Reading the interface of an antibody Fv designed against a GP-PDE domain protein

The starting design was an antibody Fv set against a GP-PDE domain-containing protein from an Actinomycetes bacterium. Every structure here was modelled, and each effect on binding is a computed judgement of the interface, not a measurement.

Target sequence: MLDWRAPVLENARKASELGLQAIHPHFLTVDQAVMDQAHAWGLAVNVWTVNKAEDINSMLDMGADTIITDDPALGLQELAKRS

Starting heavy and light chains: VH: QVQLVQSGAEVKKPGSSVKVSCKASGGTFSNSRISWVRQAPGQGLEWMGWIILKSGVPNYAQKFQGRVIITADESSNTAYMELNSLKSEDTAVYYCAKYLHRGIISSSTSFTYFRAIWGQGTMVTVSS VL: DIVLTQTPLSLPVSLGDQASISCRSSQSLLDDLGNNRLHWYLQKPGQSPKLLIYKASNRDSGVPDRFSGSGSGTDFTLKISRVEAEDLGVYFCSQHLGYRPSTFGAGTKLELK

This is the structural model for those sequences.
Amino acid sequence: MLDWRAPVLENARKASELGLQAIHPHFLTVDQAVMDQAHAWGLAVNVWTVNKAEDINSMLDMGADTIITDDPALGLQELAKRS
Amino acid sequence: QVQLVQSGAEVKKPGSSVKVSCKASGGTFSNSRISWVRQAPGQGLEWMGWIILKSGVPNYAQKFQGRVIITADESSNTAYMELNSLKSEDTAVYYCAKYLHRGIISSSTSFTYFRAIWGQGTMVTVSS
Amino acid sequence: DIVLTQTPLSLPVSLGDQASISCRSSQSLLDDLGNNRLHWYLQKPGQSPKLLIYKASNRDSGVPDRFSGSGSGTDFTLKISRVEAEDLGVYFCSQHLGYRPSTFGAGTKLELK
């Protein structure tokens, strides 16, 4: 069982070895290096819980695939600006 | 709106190499994934690989491992696919494509956005 | 790799007919968030593929409502309620699950009888 406090890259490597499609890390544990390595291992990165516009945009800039949020209207607004 | 414009058709001899370019216009492709897909005459689509533009790290289909090199030049918004040791069965139209999949998920909402943009294709003919 | 099997490979029709095309996947295409990552394209002669339906059932912008997609998991169907001349061509299903290799069905040629 994976602990949210475990190294995100270790969890990503295990997920990739198991043939999983994605990892679901807390957004504060994700920087550009984590994002790039997860993608190189074939994993989508779905971050939680991202509730501020600045943080949503930071995660999208890094290449996050899905934003898990308590404010879906804000999330959709910010995503639409980038399309 | 983003468009992908590819380099022109090429005729090559067996054993040679080809390098096809794919230029994004009307936007950038940093943080984008560019895929390369080919289609032999009368045949279906075959995925060759992709590159994540910001990282510069490619991923190759096993069939093409060792023969394909996918690169990108972010400053010119251009991706490249080079296929080496060409054979007659490499005769095909080569496409670049940009896929974008993004989602917004909450307890009450599940939205995913998908866009697929394809270049016009580049015919590569390999003949003796 | 995920294998996509399309049937039929050739579908002769008269204009105004209903058409139905099947795509079966060797693995479930449901992602962790409950989305079916199966997409349909139309490729007309001499053109690149154009997206019609994404995530099994969503029409892309500008796609007429005579096109509909259905299915979940491993079995998917594309239907055209009344075929028009501009609908002729080759239809492909595709999958883009995560950052794994993309795969495509062999295609279904929709052509006049």

Numbering is sequential along each chain. Antibody residues are marked heavy or light, and all others belong to the target.

The long heavy CDR3 lay along a target strand, with heavy Gly103 and Ile105 making backbone hydrogen bonds to Asp65, Ile67 and Thr69. Heavy Ile104 sat in a hydrophobic patch formed by Ile67, Pro72, Gly75, Leu76 and Leu79. Light CDR1 reached Gln21, His24 and Thr66, while light Tyr99 in CDR3 lay against His39, Gly42, Leu43, Ala44 and Asp65.

1. The mutant with heavy glycine 103 to serine, heavy phenylalanine 111 to tyrosine and light leucine 33 to phenylalanine looked like a better binder than the start in the prediction. Light Leu33 had touched only Thr66, but the ring also reached His24, Asn46 and Ile68, plausibly covering that surface more fully. Heavy Ser103 kept the backbone bonds and added contact with Thr66, while heavy Tyr111 stayed on Leu76 and Leu79. The credit could not be divided, and all three replacements were carried forward.

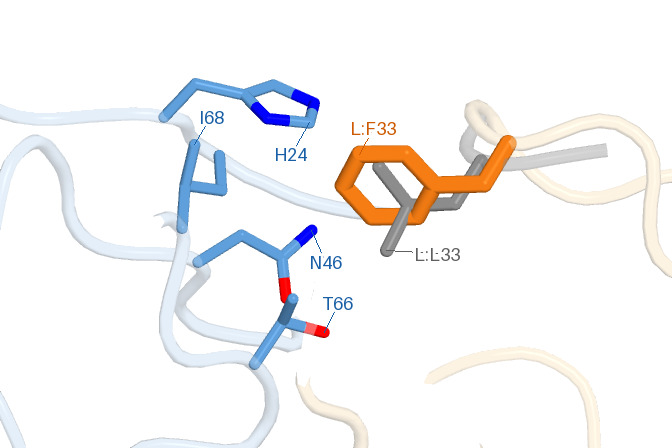
Light leucine 33 to phenylalanine, with the old side chain gray, the new one orange, and target His24, Asn46, Thr66 and Ile68 blue. In every panel, a dashed line is a polar contact in that particular model; the discussion ignores those that don't recur across predictions.

2. The predicted effect of heavy asparagine 59 to valine, heavy tyrosine 113 to aspartate and light aspartate 31 to threonine was strongly detrimental. Heavy Tyr113 in CDR3 had rested on Ser83, which the short aspartate did not reach. Heavy Val59 lost a faint touch on Ala40, and light Thr31 still only grazed Gln21. These modest losses did not fully explain the drop.

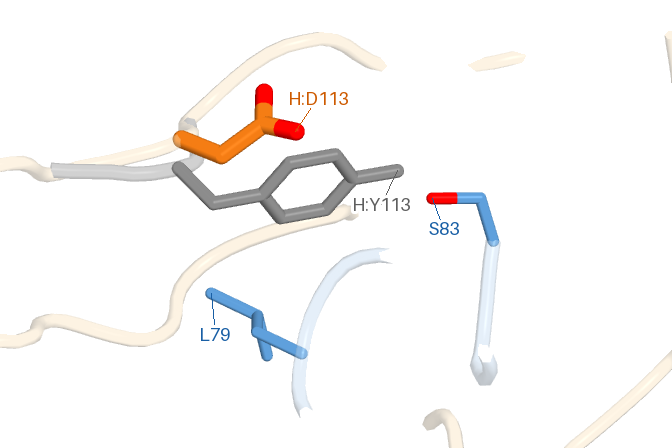
Heavy tyrosine 113 to aspartate near target Leu79 and Ser83.

3. With light leucine 30 to glycine, aspartate 32 to proline and tyrosine 99 to phenylalanine, the modelled complex weakened greatly. Lacking the hydroxyl, light Phe99 lost the hydrogen bond to Asp65 and kept only His39 and Gly42. Light Pro32 gave up the hydrogen bond to His24, and light Gly30 the backbone bond to Gln21. The light chain had probably lost too much of its polar anchoring.

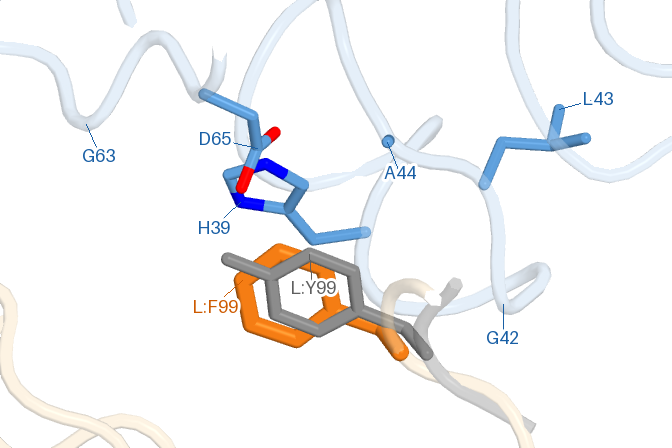
Light tyrosine 99 to phenylalanine beside target His39, Gly42, Leu43, Ala44 and Asp65.

4. Once light aspartate 32 to leucine, glycine 98 to alanine and tyrosine 99 to arginine were introduced, the Fv became a much weaker predicted binder. Light Arg99 formed a salt bridge with Asp65 but lost the backbone bond to Gly42 and the contact with Ala44, which light Ala98 now touched. Light Leu32 could not hydrogen bond to His24. An attractive charge pair was apparently not enough to compensate.

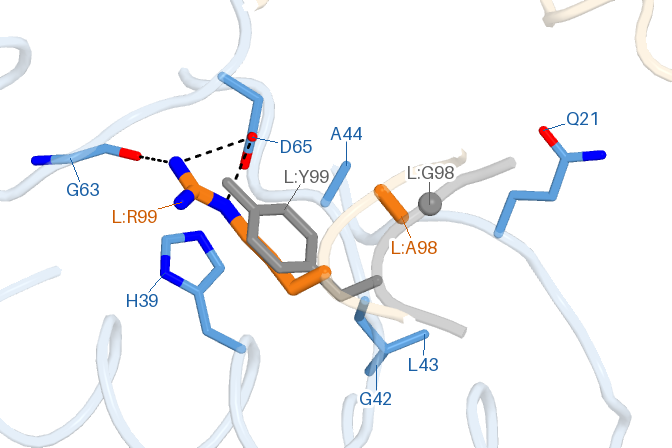
Light tyrosine 99 to arginine and glycine 98 to alanine near target His39, Gly42, Ala44 and Asp65.

5. The mutant carrying heavy isoleucine 104 to asparagine, heavy tyrosine 111 to tryptophan and light phenylalanine 33 to leucine was predicted to bind far worse than the best design so far. The model found no reliable placement, so new contacts could not be read. Putting a polar amide where heavy Ile104 had met the hydrophobic patch was a likely cause, though the light Phe33 ring was gone too.

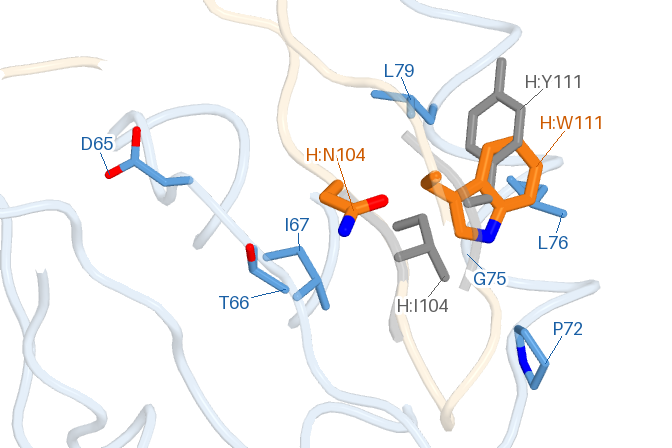
Heavy isoleucine 104 to asparagine and tyrosine 111 to tryptophan, with target Ile67, Pro72, Leu76 and Leu79.

6. For heavy tyrosine 113 to leucine, light aspartate 32 to leucine and light tyrosine 99 to isoleucine, the computed effect on binding was very unfavorable. Heavy Leu113 kept Ser83 and added Leu79. Light Ile99, however, lost the hydrogen bonds to Gly42 and Asp65, and light Leu32 the one to His24. Hydrocarbon side chains seemed poor substitutes at these polar contacts.

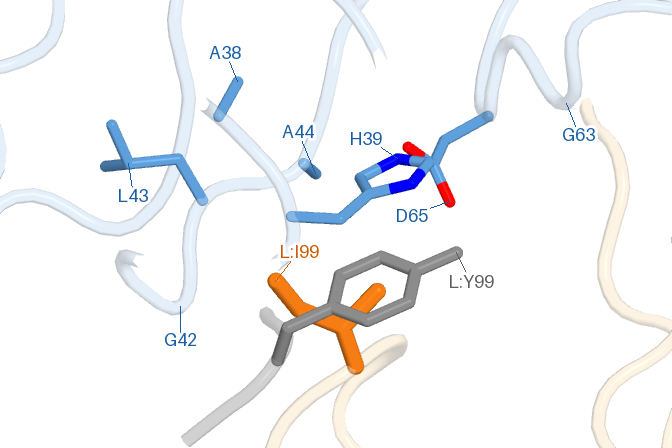
Light tyrosine 99 to isoleucine beside target His39, Gly42, Leu43 and Asp65.

7. Owing to heavy isoleucine 104 to phenylalanine, light aspartate 31 to leucine and light tyrosine 99 to lysine, the predicted complex weakened sharply. Heavy Phe104 kept the hydrophobic patch and added Leu60, although nearby heavy Thr109 left Pro72 and heavy Tyr111 left Leu79, perhaps displaced by the ring. Light Leu31 settled on Gln21. Light Lys99 did not pair with Asp65, lying instead against Ala40, Trp41 and Gly42.

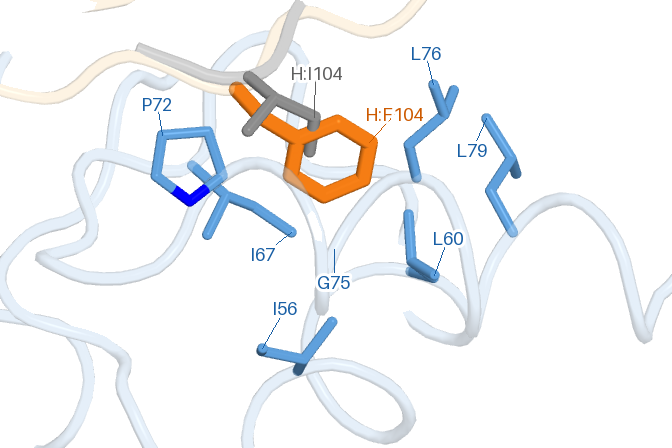
Heavy isoleucine 104 to phenylalanine among target Leu60, Ile67, Pro72, Leu76 and Leu79.

8. After heavy serine 32 to tyrosine, heavy arginine 102 to leucine and light aspartate 60 to tyrosine, the Fv became a tighter binder in the model. Heavy Leu102 gave up the arginine's hydrogen bond to the Ala64 backbone, kept Asp65 and Leu79, and added Leu60. A nonpolar side chain plausibly suited the space between those leucines. Neither new tyrosine made steady target contact, but heavy Phe29 in CDR1 gained Leu79 and Arg82, so indirect effects were possible. All three replacements were carried forward.

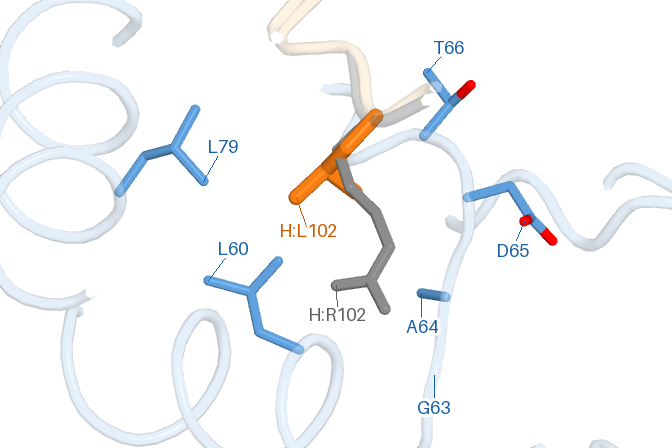
Heavy arginine 102 to leucine near target Leu60, Ala64, Asp65 and Leu79.

9. The heavy valine 57 to methionine, light aspartate 31 to serine and light tyrosine 99 to isoleucine mutant looked, by computation, far worse than the best design so far. Light Ile99 retained only Gly42 and Leu43. Heavy Met57 in CDR2 kept Ala40 but lost Asp36, and light Ser31 remained marginal at Gln21. Light Asp32 was unchanged this time, which strengthened the suspicion that losing light Tyr99 was costly in itself.

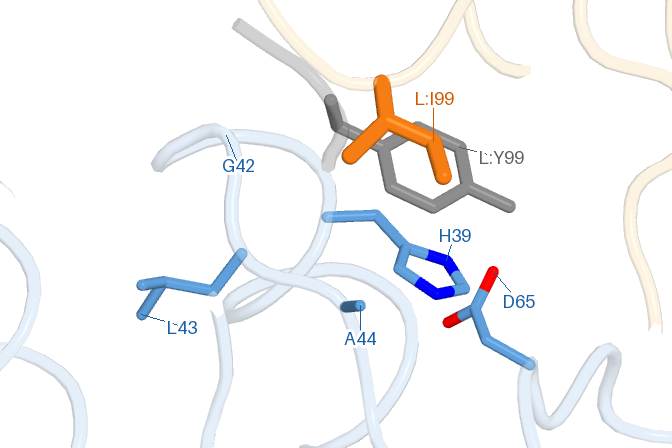
Light tyrosine 99 to isoleucine near target His39, Gly42, Leu43, Ala44 and Asp65.

10. Heavy lysine 54 to isoleucine, heavy serine 106 to asparagine and light aspartate 32 to leucine had a severely detrimental predicted effect. Heavy Ile54 lost the lysine's hydrogen bond to the Asp61 backbone, and light Leu32 lost those to Gln21 and His24. Heavy Asn106 stayed on Pro72. Light Tyr99 was still present, so it evidently could not hold the interface alone.

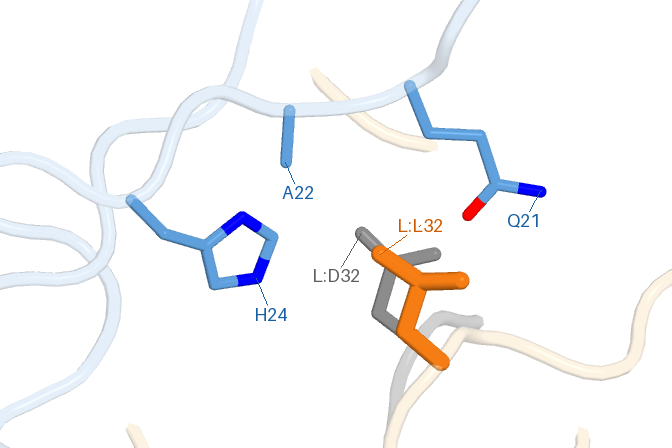
Light aspartate 32 to leucine beside target Gln21, Ala22 and His24.

11. With heavy tyrosine 32 to alanine, serine 103 to glycine and arginine 115 to tryptophan, the computed complex weakened greatly. Heavy Gly103 kept its backbone bonds and lost only the contact with Thr66. Heavy positions 32 and 115 had no steady target contact before or after, yet heavy Lys54, Tyr111 and Tyr113 all lost contacts. The replacements may have disturbed how the loops were supported.

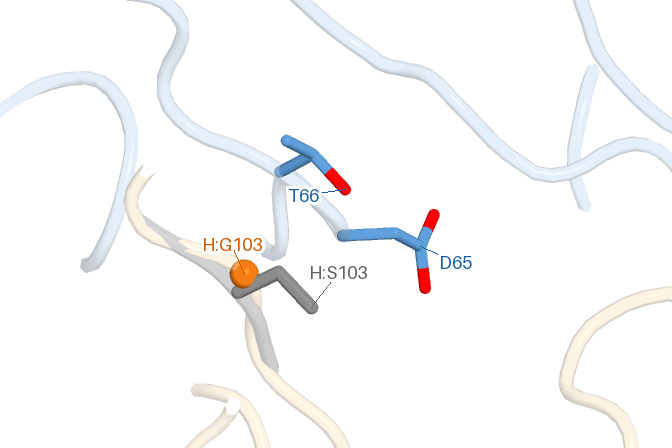
Heavy serine 103 to glycine beside target Asp65 and Thr66.

12. Once heavy tyrosine 111 to tryptophan, light aspartate 31 to glutamine and light glycine 98 to isoleucine were in place, the Fv became a weaker predicted binder. Heavy Trp111 still covered Leu76 and Leu79, while light Gln31 and Ile98 made firmer contact with Gln21 and Ala44, respectively. Light Leu30 lost its backbone bond to Gln21, however, suggesting that the added bulk nudged the light loops.

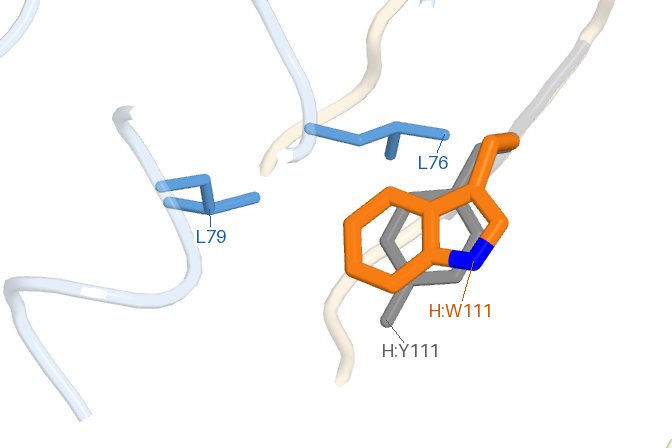
Heavy tyrosine 111 to tryptophan against target Leu76 and Leu79.

13. The mutant with heavy leucine 102 to phenylalanine, heavy threonine 109 to valine and light glycine 98 to asparagine looked worse than the best design so far in the model. Heavy Phe102 kept Leu60 but lost Asp65 and Leu79, perhaps being too rigid for the site. Heavy Val109 stayed on Pro72. Light Asn98 gained a hydrogen bond to the Gln21 backbone, but neighboring light Tyr99 lost its bond to Gly42.

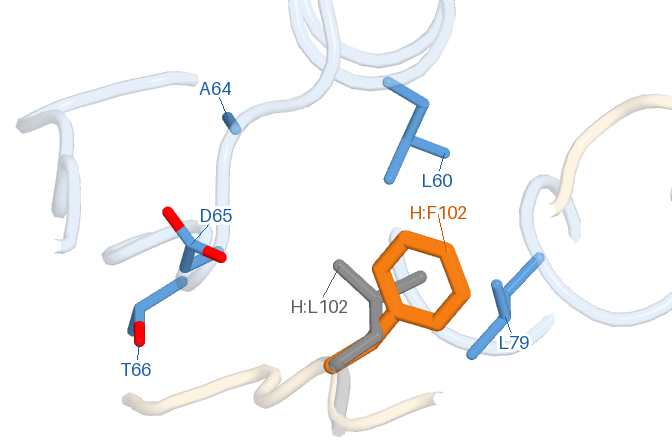
Heavy leucine 102 to phenylalanine near target Leu60, Asp65 and Leu79.

14. The predicted effect of heavy serine 103 to glycine, heavy isoleucine 105 to valine and light aspartate 32 to serine was neutral, and the mutant was not carried forward. Heavy Gly103 and Val105 kept the backbone bonds along the strand, and the valine still touched Thr66. Light Ser32 lost the bond to Gln21 but, unlike leucine or proline, still hydrogen bonded to His24. Tolerance of heavy Gly103 here pointed to the other replacements as the trouble in mutant 11.

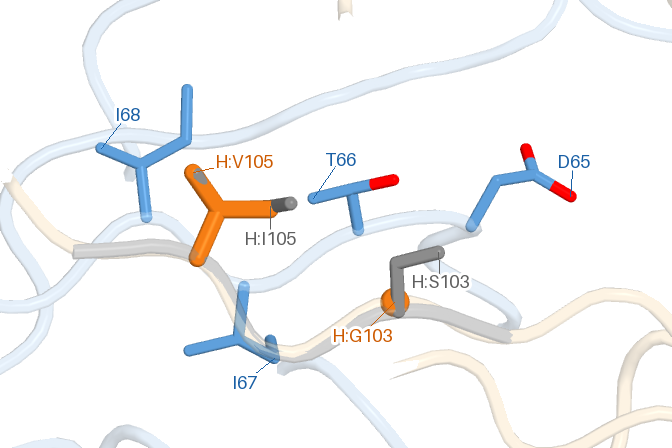
Heavy isoleucine 105 to valine and serine 103 to glycine along target Asp65, Thr66, Ile67 and Ile68.

15. Owing to heavy threonine 28 to aspartate, heavy serine 106 to asparagine and light leucine 97 to glycine, the modelled complex became far weaker. Heavy Thr28 had rested on Arg82 and hydrogen bonded to its backbone, whereas the aspartate hardly reached it despite the opposite charge. Light Gly97 lost the leucine's contact with Gln21. Heavy Asn106 again kept Pro72, leaving its role unclear.

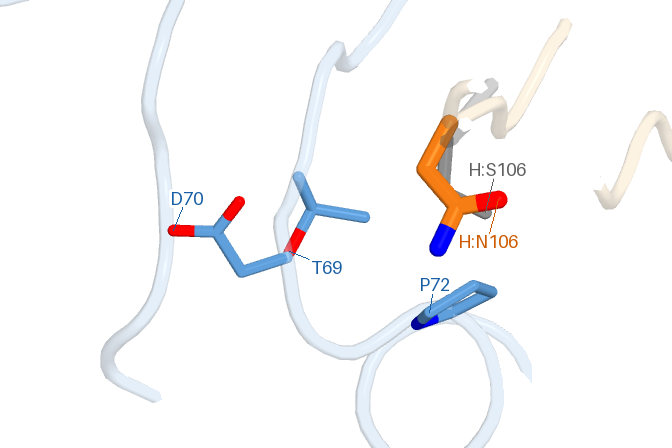
Heavy serine 106 to asparagine near target Thr69, Asp70 and Pro72.

16. When heavy phenylalanine 29 to leucine, isoleucine 104 to leucine and serine 106 to alanine were introduced, the Fv became a much weaker binder by prediction. Heavy Leu104 and Ala106 kept their predecessors' partners. Heavy Leu29 lost Leu79, Arg82 and Ser83, and heavy Thr28 lost its hydrogen bond. The missing ring at the target's C-terminal end was the most visible explanation.

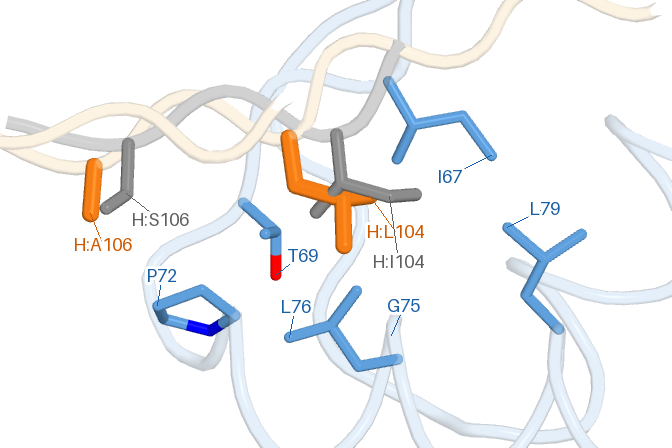
Heavy isoleucine 104 to leucine and serine 106 to alanine near target Ile67, Pro72, Gly75 and Leu76.

17. The heavy leucine 102 to methionine, light aspartate 31 to glutamate and light leucine 97 to phenylalanine mutant was computed to bind worse than the best design so far. Heavy Met102 held Leu60 and Leu79 but lost Asp65. Light Glu31 and Phe97 met Gln21 much as before, although light Leu30 lost its backbone bond there. With other contacts both gained and lost, no single cause stood out.

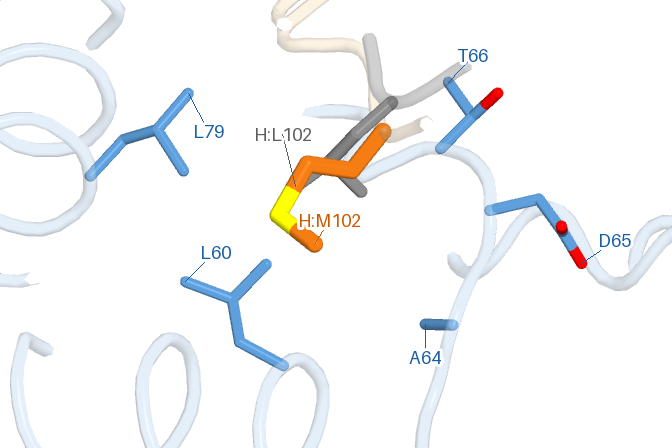
Heavy leucine 102 to methionine near target Leu60, Asp65 and Leu79.

18. The effect of heavy leucine 102 to glutamate, heavy serine 103 to arginine and light phenylalanine 33 to tyrosine on predicted binding was strongly detrimental. Heavy Glu102 placed a charge against Leu60 and Leu79 and lost contact with Asp65, which may have repelled it. Heavy Arg103 kept the serine's contacts. Light Tyr33 hydrogen bonded to His24 and Asn46 but gave up the packing on those residues, Thr66 and Ile68.

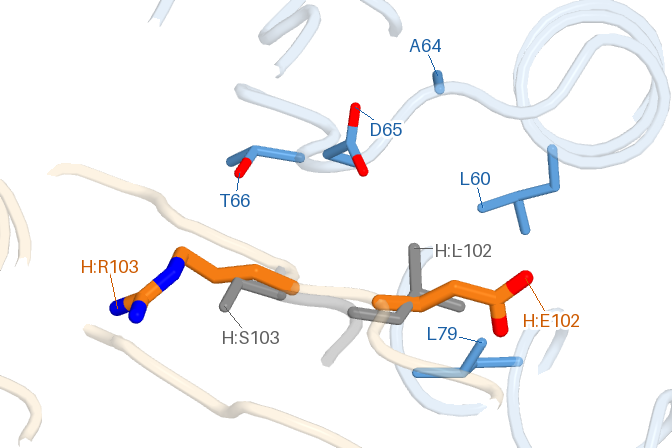
Heavy leucine 102 to glutamate and serine 103 to arginine near target Leu60, Asp65, Thr66 and Leu79.

The best design overall was mutant 8, which had a confidently modelled interface and was predicted to bind far better than the start. It carried heavy Tyr32, Leu102, Ser103 and Tyr111, with light Phe33 and Tyr60.

Final heavy and light chains: VH: QVQLVQSGAEVKKPGSSVKVSCKASGGTFSNYRISWVRQAPGQGLEWMGWIILKSGVPNYAQKFQGRVIITADESSNTAYMELNSLKSEDTAVYYCAKYLHLSIISSSTSYTYFRAIWGQGTMVTVSS VL: DIVLTQTPLSLPVSLGDQASISCRSSQSLLDDFGNNRLHWYLQKPGQSPKLLIYKASNRYSGVPDRFSGSGSGTDFTLKISRVEAEDLGVYFCSQHLGYRPSTFGAGTKLELK

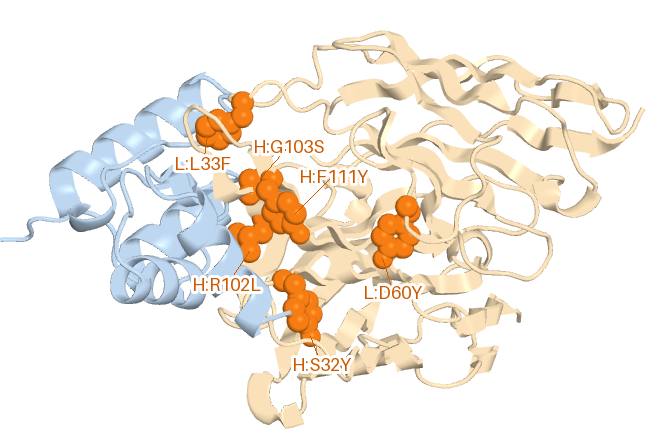
The whole final complex, with the target pale blue, the binder pale orange, and side chains that differ from the start as orange spheres.

Because replacements always came in groups, the preferences at single positions remain inferences. The predictions favored a heavy CDR3 that paired its backbone with Asp65, Ile67 and Thr69, with glycine or serine at heavy 103 and isoleucine or valine at heavy 105. Beside that strand they favored branched hydrophobic side chains, namely heavy Leu102 between Leu60 and Leu79, and heavy Ile104 against Ile67, Pro72 and Leu76. Aromatic rings at heavy 29 and 111 covered the C-terminal helix.

On the light chain, the predictions favored Tyr99 for both packing and hydrogen bonding around Gly42 and Asp65, Phe33 over Thr66 and Ile68, and a small hydrogen-bonding side chain at light 32 for His24. They argued against any tested substitute for light Tyr99, leucine or proline at light 32, extra bulk at light 98, and polar or charged groups at heavy 102 and 104. A new salt bridge or hydrogen bond gave no predicted gain in mutants that also gave up existing contacts.